The target was an EfeO-type cupredoxin-like domain-containing protein from Nitrospirota.

Target sequence: MADAASPWPGRSRRDCPSRDKASRKAPRQRFRSTQLAGLVIVLCLSLSDVRPAGATSTLAPSDTDLEEQVLVKIHSRTFEPARVILHVGRKTTLVFKNHDAELHAFVPVGLFTGLHLNVSGNGAPEFGPEGFKRVIIPSEGRAEFRFVLEHPGVYPFFCDMPGHEMRGVIVVE

Starting minibinder sequence: QPSYKEVRVILEGPPNGEGVRVEREGDRVVLEVDPRKGSSFSFFQPPDQPIEIDAVLSPDGILRITIYL

Predicted complex (target, then binder):
Amino acid sequence: MADAASPWPGRSRRDCPSRDKASRKAPRQRFRSTQLAGLVIVLCLSLSDVRPAGATSTLAPSDTDLEEQVLVKIHSRTFEPARVILHVGRKTTLVFKNHDAELHAFVPVGLFTGLHLNVSGNGAPEFGPEGFKRVIIPSEGRAEFRFVLEHPGVYPFFCDMPGHEMRGVIVVE
Amino acid sequence: QPSYKEVRVILEGPPNGEGVRVEREGDRVVLEVDPRKGSSFSFFQPPDQPIEIDAVLSPDGILRITIYL
């Protein structure tokens, strides 16, 4: 794995390791590259404030009174429920909780295309050219998604951990 | 409050970080990623350090990610 301390070039040496003085400038992050096929950026950030968990929502649609919340449990390498019904225009919170001792993933197919998405929790979200790709969720962890759907349809999802063969579907009405 | 929080971002793309721009802005970090450069990235933290991210893929194809600290 790459080193834990690595700044990027191109930033001044103003530091932000302090939590005390707002007048103090943050240090720039340092980076170290490895000889692996990728670039690993390690951001060493000092905290002046910790935001409360559950800080919100840039996703609230202005024109809907309806909200929905859905919990999907992951247990015994299954999604429970495996069929989730959501609705266009609702302020939606979708939560995955992993009750297994092993890692699992949530990989949606097309669900979040073109959406403004808030992701929180203690999973490891991954993004790529089409936006959100997946989240890896540790044992006893959770991932929470907040969004507003715009298009009806049937959107498969699965876990892509090798050999897990876990599938579900989100039906958007 | 903790004196230090580490956010690890793993990029898969050009080794020089082309197509990625990173800014620290107070209590948040903003990443702007041009996905046409083949970049993907993931966030990794210990389970006791939850993360919150806003993500938007703009119409011009730039992925903007805001990480709240």
């Amino acid at each position: 794995m790459a080193d834990a301390a690595s700044p990027w070039p191109g930033r001044s040496r103003r530091d932000c390791p302090s939590r005390d003085k707002a007048s103090r400038k943050a240090p720039r992050q340092r980076f170290r590259s490895t000889q692996l096929a990728g670039l690993v950026i390690v951001l060493c950030l000092s905290l002046s404030d910790v935001r409360p968990a559950g800080a919100t929502s840039t996703l609230a649609p202005s024109d809907t009174d309806l909200e929905e919340q859905v919990l999907v449990k992951i247990h015994s390498r299954t999604f429970e429920p495996a069929r989730v019904i959501l609705h266009v225009g609702r302020k939606t919170t979708l939560v995955f909780k992993n009750h297994d001792a092993e890692l699992h993933a949530f990989v949606p197919v097309g669900l979040f295309t073109g959406l403004h998405l808030n992701v929180s929790g203690n999973g490891a979200p991954e993004f790529g050219p089409e936006g959100f790709k997946r989240v890896i969720i540790p044992s006893e962890g959770r991932a929470e998604f907040r969004f507003v759907l715009e298009h009806p349809g049937v959107y498969p999802f699965f876990c892509d951990m090798p050999g897990h063969e876990m599938r579900g579907v989100i039906v958007v009405e | 409050q903790p004196s230090y929080k580490e956010v690890r971002v793993i990029l898969e793309g050009p080794p020089n970080g082309e197509g990625v721009r990173v800014e620290r802005e107070g209590d948040r970090v903003v990443l702007e990623v041009d996905p046409r450069k083949g970049s993907s990235f993931s966030f990794f933290q210990p389970p006791d350090q939850p993360i919150e991210i806003d993500a938007v893929l703009s119409p011009d194809g730039i992925l903007r990610i805001t990480i709240y600290l």

All structures described here, and all gains, losses and neutral effects, were computed rather than measured.

Substituting E to Q at position 6 was expected to leave binding about where it stood in the starting design, the initial lead. In the binder's first strand, the glutamate had rested against target V42, and the glutamine reached both V42 and C44. The pose shifted, bringing binder F44 against target A124, but the charge at position 6 appeared to matter little. The substitution was not kept.

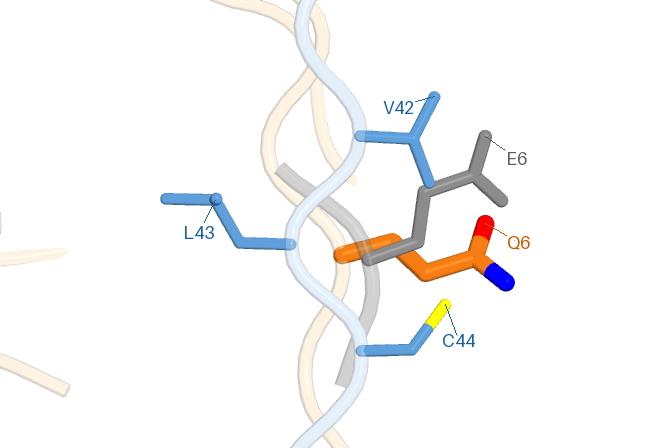
E to Q at position 6 beside target V42, L43 and C44, with the old binder overlaid on the new pose (old side chain gray, new one orange, target residues blue). These views use one predicted model apiece and draw its polar contacts as dashes; the description keeps to bonds found in a majority of the models.

The variant with A to I at position 55 was predicted to bind worse than the current lead and was dropped. The alanine, in strand 5, had made a backbone hydrogen bond with target L117 and lain against target F127. The variant could not be placed reliably on the target, possibly because a larger, branched side chain did not fit beside that aromatic ring.

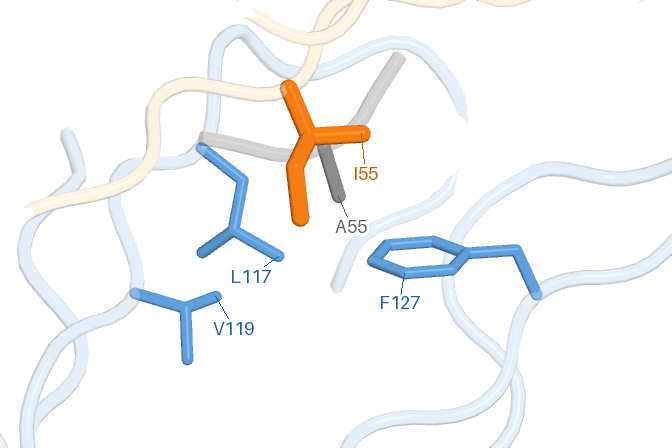
A to I at position 55, with target L117, V119 and F127.

Changing K to A at position 5 made for a worse predicted binder, and the current lead stood. The lysine had joined strand 1 to target L45 through a backbone hydrogen bond, whereas the alanine variant had no dependable pose. Alanine can form the same bond, so that contact did not explain the loss.

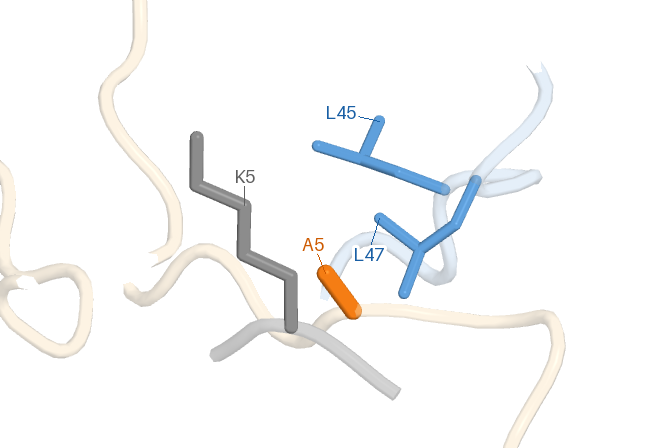
K to A at position 5, with target L45 and L47.

The variant with Q to Y at position 1 was predicted to keep roughly the affinity of the current lead and was not adopted. The terminal glutamine had hydrogen-bonded to the backbone of target S48, while the tyrosine found no lasting partner in a shifted pose. That bond therefore seemed dispensable.

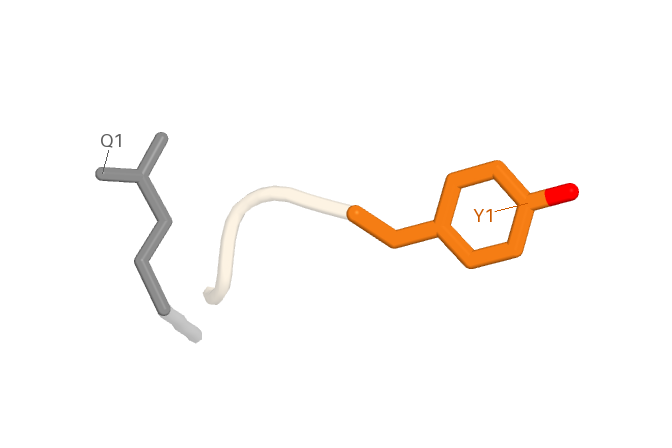
Q to Y at position 1, with the old binder overlaid on the new pose.

Modelling P to M at position 35 suggested far better binding, and this variant became the current lead. The loop proline had sat against target P129. The methionine lay instead against target F127 and G128, and the accompanying shift brought binder L57 onto target G131. A longer, flexible hydrophobic side chain may have fitted this surface better, although removing proline's backbone constraint could also have helped.

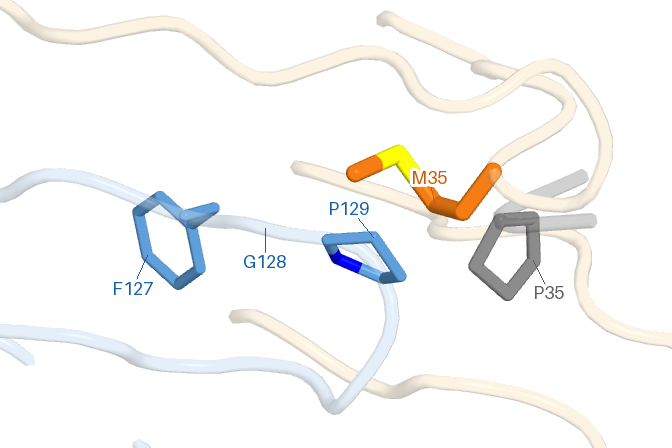
P to M at position 35, with target F127, G128 and P129.

With P to V at position 14, computed target engagement was comparable to that of the current lead, which was retained. The loop proline had only grazed target L39, and the valine settled against target P129. As the pose moved, binder V20 gained a backbone hydrogen bond to target F127, and binder R21 formed a salt bridge with target E126. Losses elsewhere, including the bond from binder F41 to target F127, may have offset these gains.

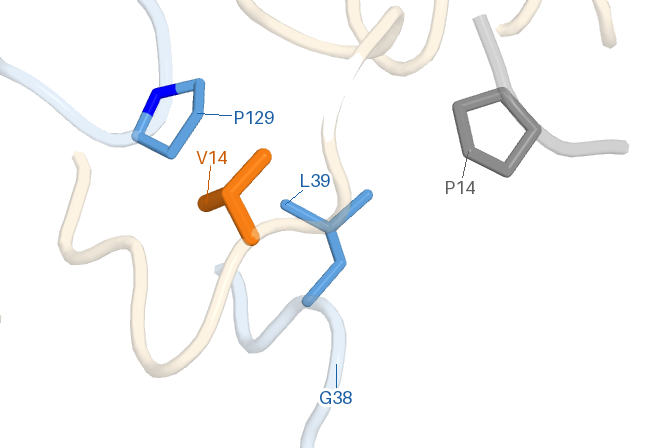
P to V at position 14 near target G38, L39 and P129, with the old binder overlaid on the new pose.

Substituting D to E at position 27 was expected to leave binding essentially as it was, and the change was not carried forward. The loop aspartate had made no persistent contact, and the longer glutamate only brushed target R51. The opposite charges apparently met too marginally to help.

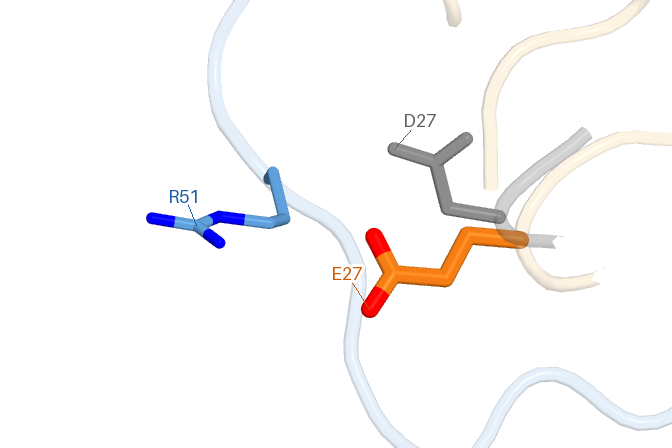
D to E at position 27 near target R51, with the old binder overlaid on the new pose.

The variant combining F to V at position 41 with P to E at position 50 was predicted to bind better and became the current lead. In strand 4, the valine preserved the backbone hydrogen bond to target F127 but gave up the phenylalanine's packing against it. At loop position 50, the glutamate kept the proline's contact with target G121, extended to target N122 and formed a salt bridge with target R142. The shifted pose also added packing between strand 1 and target I41 and V42. The charge pair was a plausible contributor, but neither substitution was tested alone.

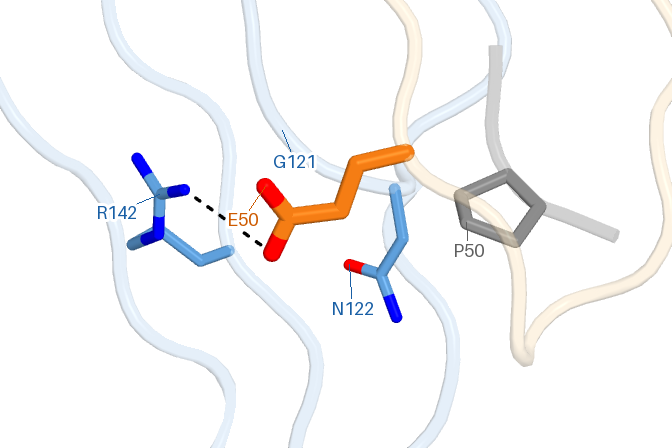
P to E at position 50, with target G121, N122 and R142.

Changing K to I at position 5 made for a far worse predicted binder, and the variant was discarded. The lysine's backbone hydrogen bond with target L45 disappeared, the isoleucine held no stable contact, and the binder adopted a different pose. Isoleucine generally suits strands, so this result and the alanine result suggested that the position needed something these aliphatic side chains lacked.

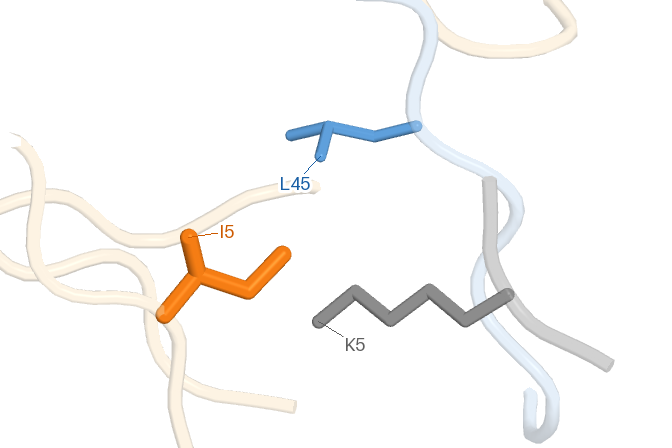
K to I at position 5 near target L45, with the old binder overlaid on the new pose.

The variant with G to I at position 38 was predicted to gain affinity and became the current lead. The loop glycine had made no consistent contact, and the isoleucine only skimmed target P129. The pose shifted, however: binder S40 hydrogen-bonded to target E126, and binder V29 and F44 met target L43 and A124, respectively. Binder P47, I51 and I53 lost some contacts. The benefit may thus have come from reseating the binder more than from burying the new side chain.

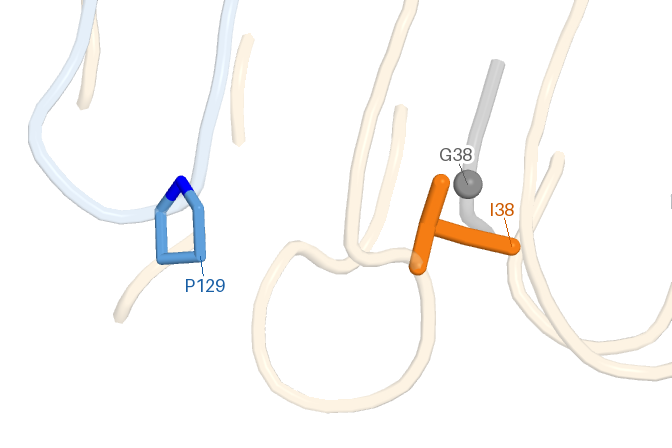
G to I at position 38, with target P129.

Modelling R to I at position 8 together with Q to F at position 45 suggested far poorer binding, and neither was kept. The strand 1 arginine had lightly touched target I41 and V42. In a different pose, the isoleucine lay against target L45 and made a backbone hydrogen bond with target L43, previously the partner of binder V7, implying a changed strand register. At loop position 45, the glutamine's hydrogen bonds to the backbone of target N122 and G123 were lost, and the phenylalanine made no lasting contact.

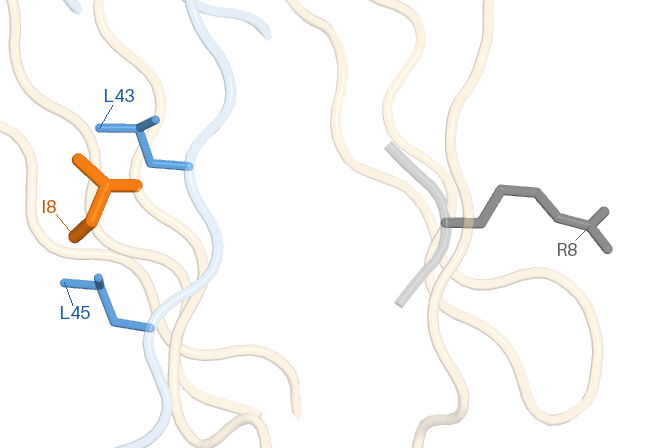
R to I at position 8 near target L43 and L45, with the old binder overlaid on the new pose.

With Y to R at position 4 and F to N at position 44, predicted engagement remained comparable, and the current lead was unchanged. In strand 1, the arginine kept the tyrosine's contact with target S46 and added target C44. In strand 4, the asparagine lost the phenylalanine's packing against target P7, W8 and A124. The shifted pose gained contacts around strand 5 and shed others around strand 1, so opposing effects may have cancelled.

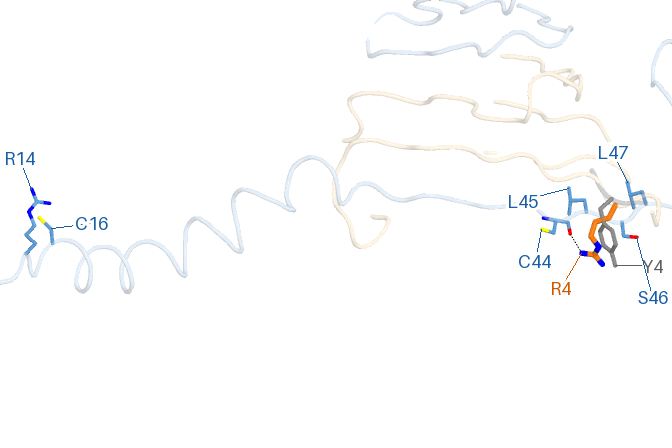
Y to R at position 4, with target R14, C16 and C44 through L47.

Substituting V to L at position 9 was expected to have little effect on binding and was not retained. Both residues formed the strand 1 backbone hydrogen bond with target I41, and the leucine also reached target L43. Among other changes in the shifted pose, binder V29 lost target L43 and binder L11 stopped packing against target L39. The extra bulk seemed mainly to redistribute hydrophobic contact.

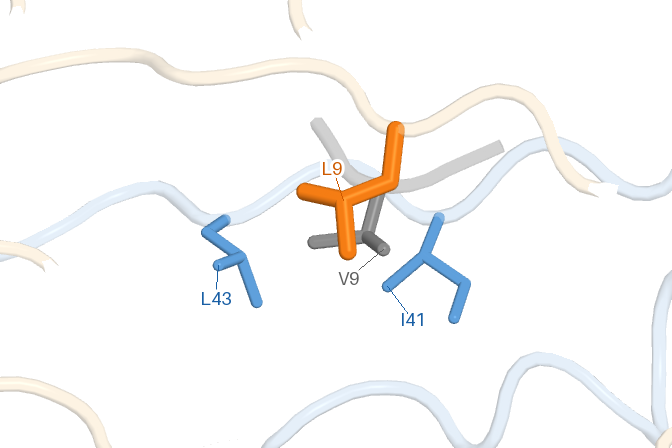
V to L at position 9, with target I41 and L43.

The variant with Q to F at position 45 alone showed no clear predicted gain or loss, and the current lead stayed. Packing against target N122 and A124 replaced the glutamine's hydrogen bonds, while binder F44 lost its contact with A124 as the pose shifted. This tolerance suggested that the earlier paired loss arose from R to I at position 8, alone or in combination.

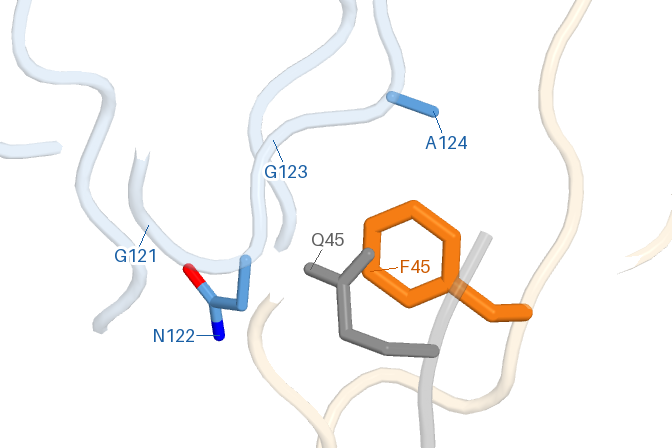
Q to F at position 45, with target G121 through A124.

Changing K to H at position 5 made for an essentially unchanged binder in the predictions and was not adopted. Like the lysine in the current lead, the histidine bonded to the backbone of target L45 and lay against target L47. Binder I53 also gained contact with target V119. A sizeable polar side chain may therefore have suited this position, although alanine and isoleucine had been tested on earlier leads.

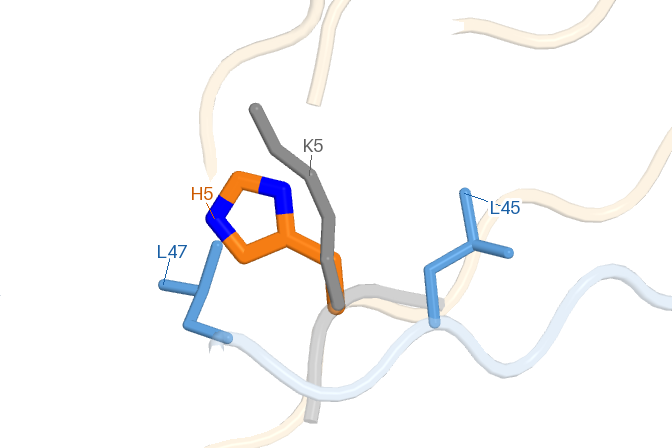
K to H at position 5, with target L45 and L47.

The variant with F to V at position 44 was predicted to hold about the affinity of the current lead and did not replace it. The phenylalanine had covered target P7, W8 and A124, whereas the valine scarcely reached A124. Binder I53 again picked up target V119. Together with the asparagine-containing variant, this suggested that the aromatic contacts contributed little.

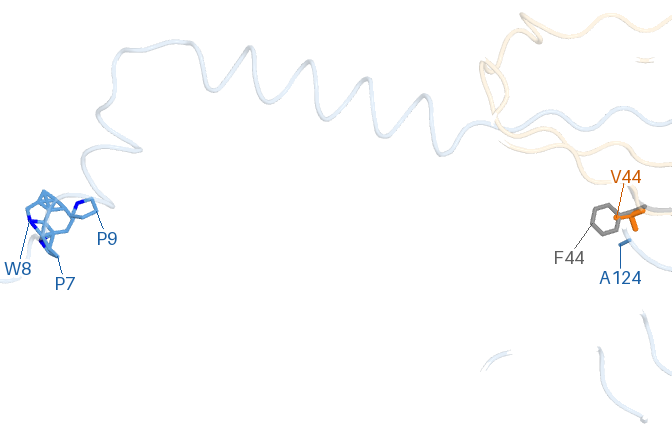
F to V at position 44, with target P7, W8, P9 and A124.

The best design overall carried P to M at position 35, G to I at position 38, F to V at position 41 and P to E at position 50. It was predicted to bind far better than the starting design, with a confidently modelled interface.

Final sequence: QPSYKEVRVILEGPPNGEGVRVEREGDRVVLEVDMRKISSVSFFQPPDQEIEIDAVLSPDGILRITIYL

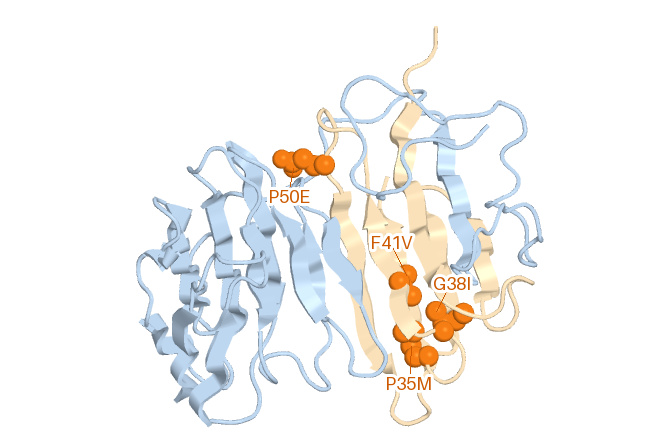
The final complex, with the target pale blue, the binder pale orange and the side chains that differ from the start shown as orange spheres.

Overall, the predictions favored a binder that paired its backbone with two stretches of the target. Binder positions 3, 5, 7, 9, 11 and 13 ran along the largely hydrophobic target segment from L47 to A37. Binder positions 41, 43, 51, 53 and 55 paired with the segment from L117 to F127, and the nonpolar binder residues F43, I53, A55, L63 and I65 gathered around target F127. Acidic side chains at binder positions 50 and 52 met target R142 and R146. The preferred substitutions were methionine at position 35 and isoleucine at position 38, both near target P129, and glutamate at position 50 jointly with valine at position 41.

The predictions also favored keeping a small residue at binder position 55 and lysine or histidine at position 5. They disfavored isoleucine at either site, alanine at position 5 and, less certainly, isoleucine at position 8. The substitutions tried at positions 1, 4, 6, 9, 14, 27, 44 and 45 could be accommodated without predicted benefit, so an added contact did not by itself signal tighter modelled binding.